# Designing a minibinder for a putative pterin-4-alpha-carbinolamine dehydratase

The target is a putative pterin-4-alpha-carbinolamine dehydratase from Pseudomonadota.

Target sequence: MSTEELRKASCQPLKGAEHRLPADQVNALLVKLPGWTLLDDGRMIGRDYRFDGFLGALSFANALGWIAEQENHHPDLELGWGYCRVRFSTHDVGGLSRNDFICAAKADALLAS

Starting binder: DKIIKELLEEAKEIVKKMPDSPQKEYLKSIISNFEYIVKYDSQELTLKIIKKGLKIIIKNLKEQMQ

The two are predicted to dock like this:
Amino acid sequence: MSTEELRKASCQPLKGAEHRLPADQVNALLVKLPGWTLLDDGRMIGRDYRFDGFLGALSFANALGWIAEQENHHPDLELGWGYCRVRFSTHDVGGLSRNDFICAAKADALLAS
Amino acid sequence: DKIIKELLEEAKEIVKKMPDSPQKEYLKSIISNFEYIVKYDSQELTLKIIKKGLKIIIKNLKEQMQ
């Protein structure tokens, strides 16, 4: 899937280990999402967004929060002065699913030029 | 920014029409935060994020209310 296809996709309820992405598919998707890195022994992706001050970070967290509620797929967030650290994983598959990459692409789109 | 003012006004009007729900209260909070931030932060990146966030909210709500 291209970055544009990820951005336009909708997250789906996923149950079962068959929805866990294999490592080669994870790596192929990460190439399309510069700035995202593999974490937690390949079970999580993350990106650290930087801002000038607190209010930029807060506006980003609010917009992403709405996206997460609409997709019913939620990040772990760490928010502070000048930063928002975003982490996606899929508990129900014990690793990464396509939902993690869909939501990562949507988060990046908030900052796109 | 005239575009952000128009988006805030449109979002508020749509939210007023929503039935009472936790989602409605969450949206009211997000919109209120965006209004505050726009008053006190004129940074281009911040305004871009708020503008994109409001467009997403409006689009989602119009689709849900169809």
């Amino acid at each position: 899937m291209s970055t544009e296809e990820l951005r336009k996709a909708s997250c789906q309820p996923l149950k079962g280990a068959e929805h866990r992405l294999p490592a080669d598919q994870v790596n192929a998707l990460l190439v399309k999402l510069p700035g995202w890195t593999l974490l937690d022994d390949g079970r999580m992706i993350g990106r650290d967004y930087r801002f000038d001050g607190f209010l930029g970070a807060l506006s980003f967290a609010n917009a992403l929060g709405w996206i997460a509620e609409q997709e019913n797929h939620h990040p772990d967030l760490e928010l502070g002065w000048g930063y928002c650290r975003v982490r996606f994983s899929t508990h129900d598959v014990g690793g990464l699913s396509r939902n993690d990459f869909i939501c990562a692409a949507k988060a990046d789109a908030l900052l796109a030029s | 920014d005239k575009i952000i003012k128009e988006l805030l006004e449109e979002a508020k009007e749509i939210v007023k029409k929503m039935p009472d729900s936790p989602q409605k209260e969450y949206l009211k909070s997000i919109i209120s935060n965006f209004e505050y931030i726009v008053k006190y932060d004129s940074q281009e990146l911040t305004l871009k994020i708020i503008k994109k966030g409001l467009k997403i909210i409006i689009k989602n709500l119009k689709e849900q209310m169809q």

Every structure here, and every verdict on whether a mutation helps, harms or preserves binding, comes from computation rather than measurement.

## The binder's loop and the start of helix 3

Round 1 changes the binder's E to K at position 9, Q to K at 43 and K to Q at 48. E9, in helix 1, has no lasting target contact, loop residue Q43 hydrogen-bonds to the backbone of target D52, and K48 grazes the target's tail, L110 to S113. What does moving these charges do?

Result: Predicted binding is greatly improved, and this becomes the working design. Q48 hydrogen-bonds to the backbone of target L111 and A112, K43 rests against D52 without the old bond, and binder N33 gains a bond to target N62. Glutamine's amide plausibly suits exposed backbone, though no single mutation can take the credit.

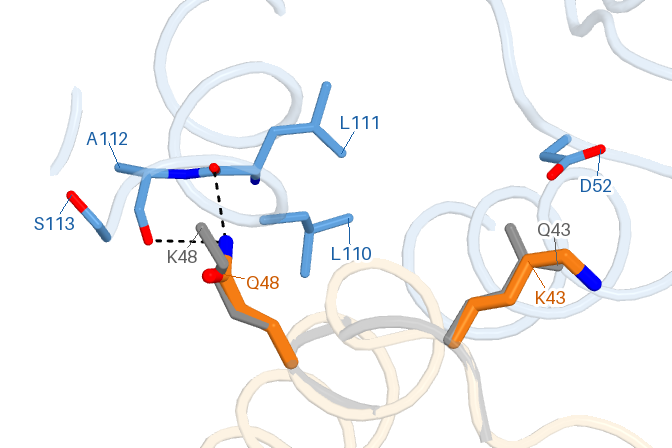
K to Q at 48 and Q to K at 43 near target D52 and L110 to S113, with old side chains gray, new ones orange and target residues blue. In every panel, a dashed line is a polar contact in that particular model; only those that persist from model to model count as bonds in the text.

Round 2 makes I to M at position 37, L to V at 45 and Q to Y at 48. I37 touches target L55, L58 and S59, L45 meets target F51 and L111, and Q48 bonds to the tail. How do different shapes fare here?

Result: The variant is much less likely to bind, by the model, and has no reliable placement. Shorter valine may leave a gap, and tyrosine lacks glutamine's amide.

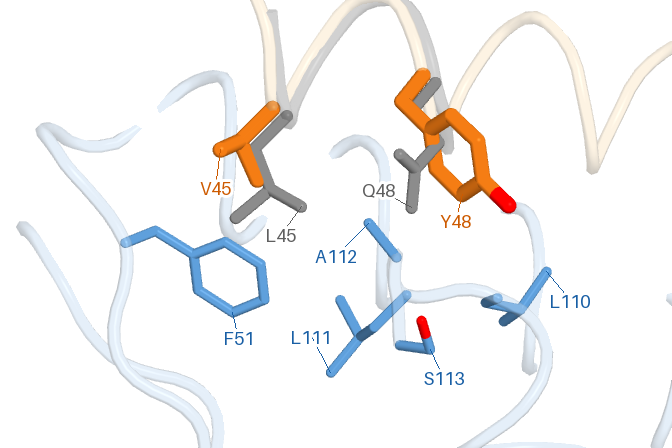
Q to Y at 48 and L to V at 45, beside target F51 and L110 to S113.

## Around target W66

Round 3 changes Y to T at position 26 and Q to T at 64. Y26, in helix 2, lies against target W66 and E69 and bonds to the G65 backbone, while Q64 bonds to target Q70. What happens with two threonines?

Result: Predicted binding is reduced. Neither threonine keeps a steady contact, and binder Q23, N60 and L61 lose their packing against W66. Threonine is probably too short to help enclose that ring.

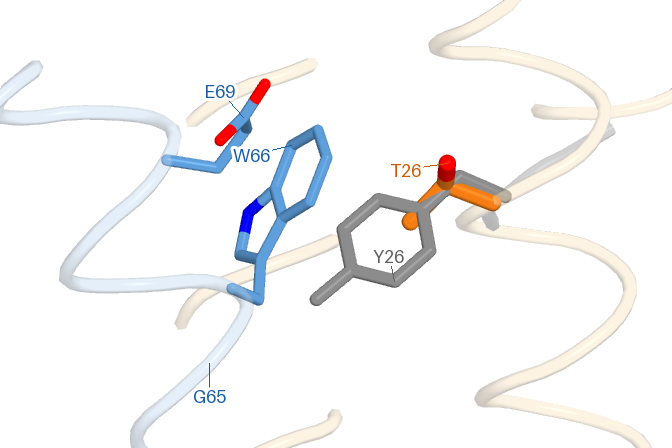
Y to T at 26, with target G65, W66 and E69.

Round 4 tries L to F at position 27, K to Y at 43 and L to R at 61. Both leucines touch target W66, and K43 touches target D52. What does added bulk do?

Result: Predicted binding is sharply reduced, with no dependable arrangement to inspect. Crowding around W66 is one possible cause.

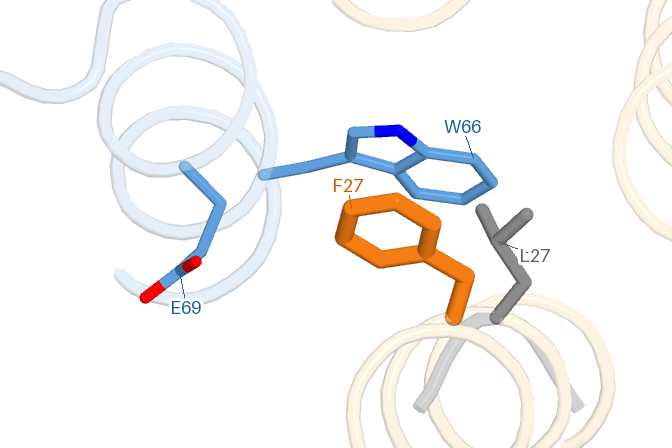
L to F at 27, near target W66 and E69.

## The middle of the target helix

Round 5 makes I to V at position 30 and I to L at 49. In the working design, I30 touches target W66, and I49 nestles among target F51, S59, F60 and L111. Do such conservative mutations matter?

Result: The model finds binding much less likely and cannot place the binder with confidence. Both side chains remain hydrophobic, suggesting that exact shape matters at one or both sites.

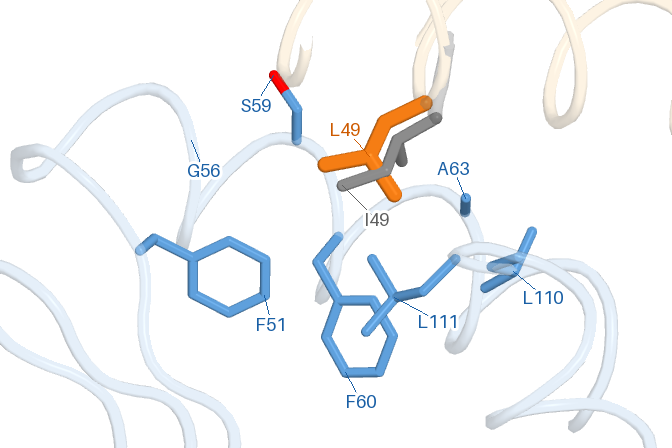
I to L at 49, among target F51, S59, F60 and L111.

Round 6 changes Y to I at position 26, beside target G65, W66 and E69, and I to W at 49, against target F51, S59, F60 and L111. What comes of removing one ring and adding another?

Result: Predicted binding is greatly reduced, and the binder's position is uncertain. Tryptophan may not fit the space that isoleucine fills.

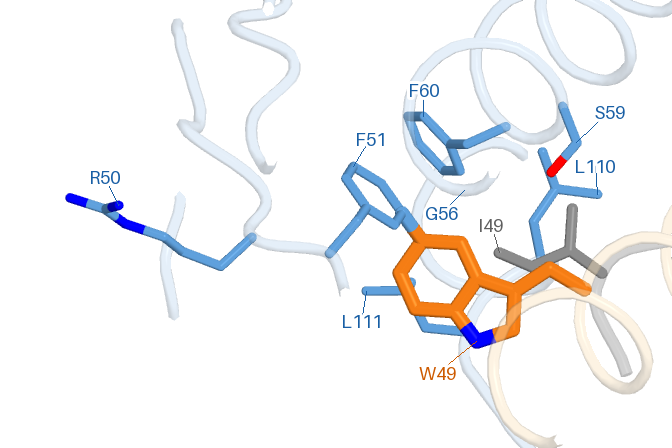
I to W at 49, with target F51, S59, F60 and L111.

Round 7 makes I to F at position 30, N to L at 33 and F to T at 34. I30 touches target W66, N33 bonds to target N62, and F34 covers target S59, N62 and A63. Can the ring move one turn along helix 2?

Result: Binding becomes far less likely, by the model. F30 reaches N62 and A63 and L33 meets target L58, but T34 holds no steady contact, and binder L45 and Q48 lose interactions with target L111. The relocated ring may shift how the whole binder sits.

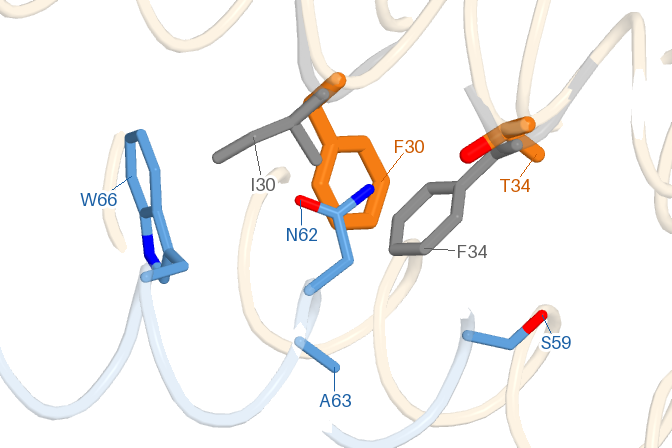
I to F at 30 and F to T at 34, facing target S59, N62, A63 and W66.

## Beside target W66 and E69

Round 8 changes Y to M at position 26 and N to D at 60. Y26 contacts target G65, W66 and E69, while N60, in helix 3, touches and hydrogen-bonds to W66. How do a flexible chain and an acid compare?

Result: Predicted binding is improved, and both mutations join the working design. M26 leans on E69, and D60 keeps both interactions with W66. Aspartate may accept the tryptophan's hydrogen bond more strongly, and methionine has reach that threonine lacks, but their effects are not separated.

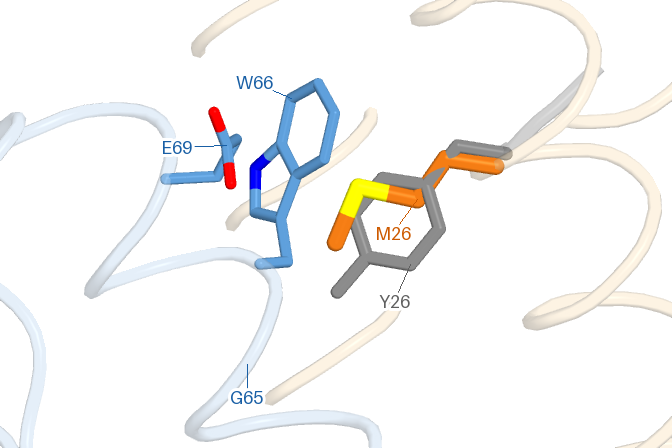
Y to M at 26, alongside target G65, W66 and E69.

Round 9 makes Q to L at position 23, M to Y at 26 and V to A at 38. Q23 touches target W66, M26 touches target E69, and V38 has no steady target partner. How does tyrosine fare in this company?

Result: Modelled binding drops steeply. L23 still meets W66, but Y26 only brushes the target, and binder N33 and Y36 lose target N62 and L55, respectively. These distant losses suggest that helix 2 shifts.

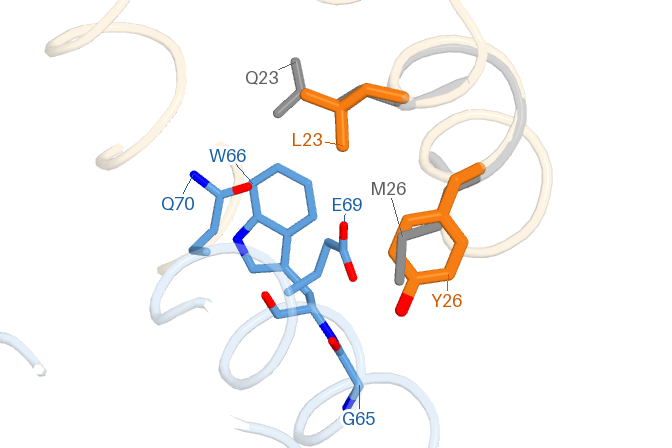
M to Y at 26 and Q to L at 23, near target G65, W66, E69 and Q70.

## Along the binder's helix 3

Round 10 changes I to Y at position 49 and I to Q at 50. Both touch target S59, and I49 also meets target F51, F60 and L111. Does this surface suit more polar side chains?

Result: The variant is far less likely to bind, by the model, which offers no trustworthy placement. Burying polar groups may be costly, and tyrosine may be the wrong shape.

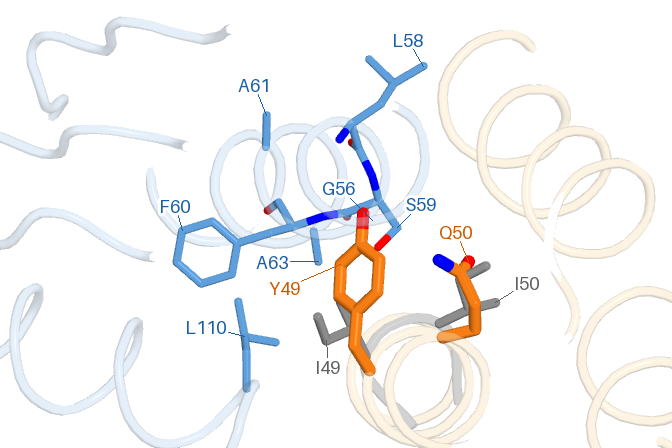
I to Y at 49 and I to Q at 50, overlaid on the working design's pose near target G56, S59, F60 and L110.

Round 11 tries Y to E at position 36, L to F at 45 and I to L at 57. Y36 touches target L55, L45 meets target F51 and L111, and I57 lies against target W66. What follows from reworking all three contacts?

Result: Predicted binding is strongly reduced, and no convincing complex emerges. Glutamate may be a poor partner for leucine, or phenylalanine may crowd its neighbors.

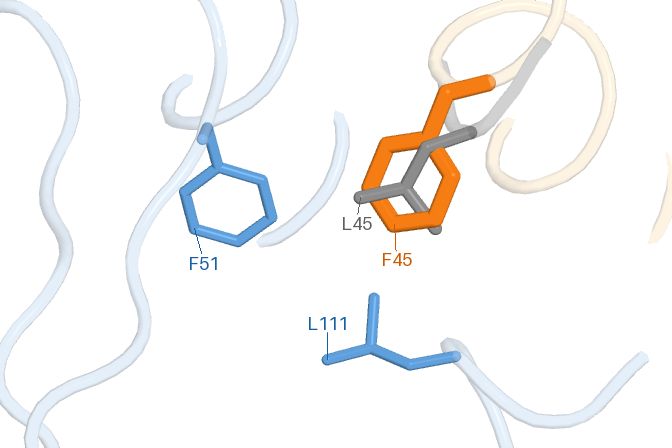
L to F at 45, beside target F51 and L111.

## The flanks, from target D52 to Q70

Round 12 makes K to R at position 43, next to target D52, and D to G at 60, which bonds to target W66. What is the effect of changing both flanks?

Result: Binding is much less likely, by the model. R43 and binder K52 gain backbone hydrogen bonds to target D52 and A109, respectively, but G60 merely grazes target Q70. Losing the W66 bond, along with glycine's tendency to loosen helices, may outweigh those gains.

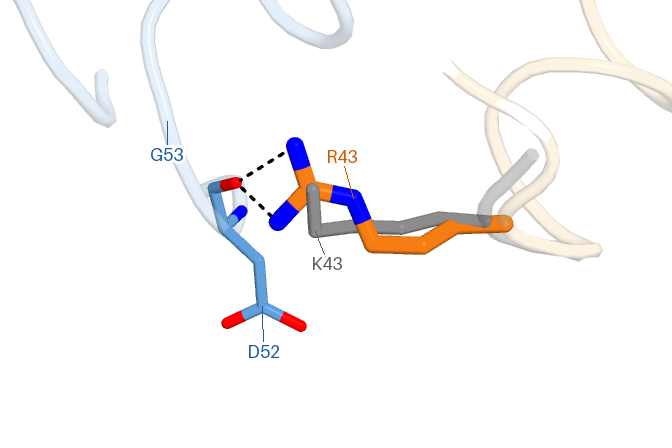
K to R at 43, with target D52 and G53.

Round 13 changes F to Y at position 34, D to F at 41 and K to V at 52. F34 covers target S59, N62 and A63, D41 touches target L55, and K52 meets target L110 and bonds to the A112 backbone. What do an extra hydroxyl and fewer charges bring?

Result: Predicted binding falls greatly, leaving the new contacts uncertain. The hydroxyl may lack room, and valine's side chain cannot replace lysine's bond.

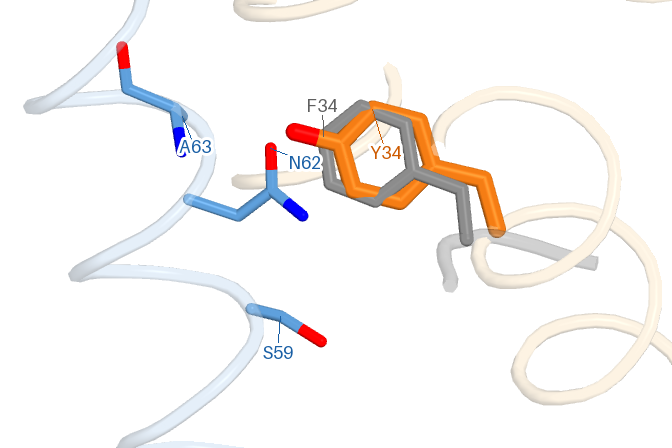
F to Y at 34, facing target S59, N62 and A63.

Round 14 makes Y to F at position 40, K to M at 43 and L to F at 61. Y40 skims target L55, K43 touches target D52, and L61 touches target W66. How do oilier edges perform?

Result: Predicted binding is heavily reduced. M43 stays against D52, but neither phenylalanine finds a steady partner, and binder Q23 and D60 lose packing with W66. A ring at 61 may disturb that cluster.

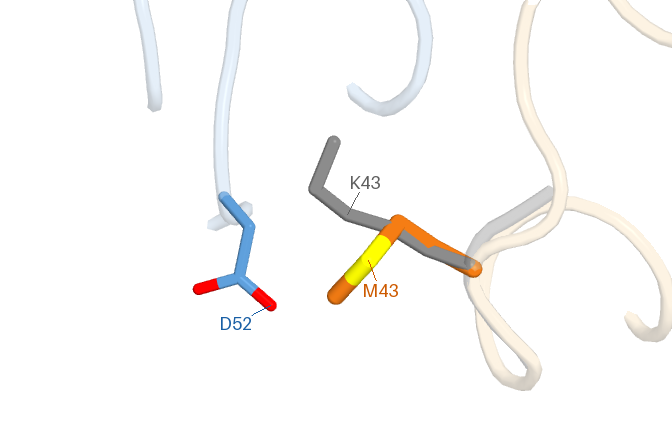
K to M at 43, beside target D52.

Round 15 changes Q to K at position 23, Y to N at 40 and Q to M at 64. Q23 touches target W66, Y40 skims target L55, and Q64 bonds to target Q70. What happens when these polar groups are redistributed?

Result: The variant is more likely to bind, by the model, and becomes the working design. K23 lies against W66 and takes over the bond to Q70. N40 and M64 make only glancing contact, and binder L61 leaves W66. Lysine's long stem and charged tip may serve both partners, though its contribution is not isolated.

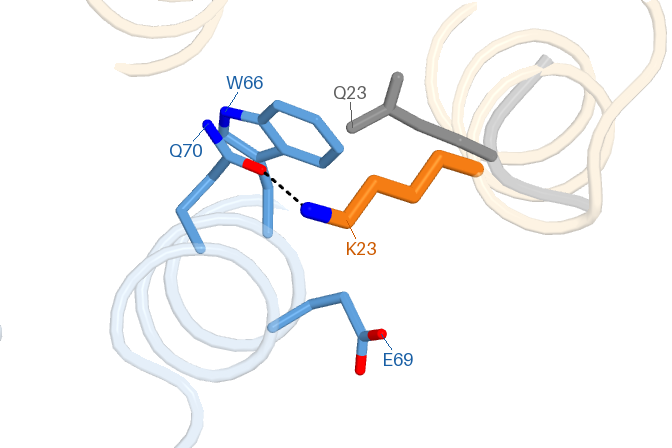
Q to K at 23, with target W66, E69 and Q70.

Round 16 makes F to N at position 34, K to N at 43 and D to Y at 60. F34 covers target S59, N62 and A63, K43 touches target D52, and D60 bonds to target W66. What if a ring leaves the center and another appears on the flank?

Result: Predicted binding is greatly reduced, without a reliable placement. Asparagine probably covers less of the target helix, and tyrosine may not reproduce aspartate's bond.

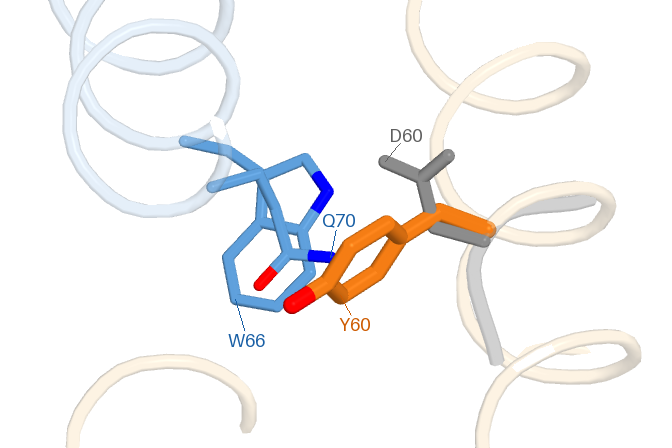
D to Y at 60, overlaid on the working design's pose beside target W66 and Q70.

## What this target wants from a binder

The best design carries the mutations from rounds 1, 8 and 15. Its predicted binding is greatly improved over the start, and its interface is modelled with confidence.

Final binder: DKIIKELLKEAKEIVKKMPDSPKKEMLKSIISNFEYIVKNDSKELTLQIIKKGLKIIIKDLKEMMQ

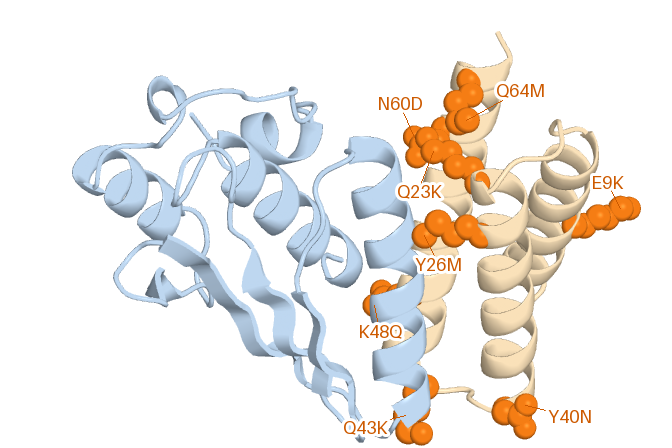
The final complex, with the target pale blue, the binder pale orange and side chains that differ from the start as orange spheres.

The predictions favor a closely fitted hydrophobic center: binder L45 and I49 against target F51 and L111, F34 across target S59, N62 and A63, and Y36 and I37 on target L55. Target W66 is favored with aliphatic neighbors, here M26, L27 and I57.

Around that center, they favor polar side chains that reach a partner: N33 to target N62, D60 to W66, K23 to Q70 and K52 to the A112 backbone. Q48 is retained, although its early bonds are not among the final contacts.

The predictions argue against reshaping I49 or F34, or putting short side chains such as T26 or G60 beside target W66. Because every round combines mutations, these warnings describe patterns rather than isolated effects.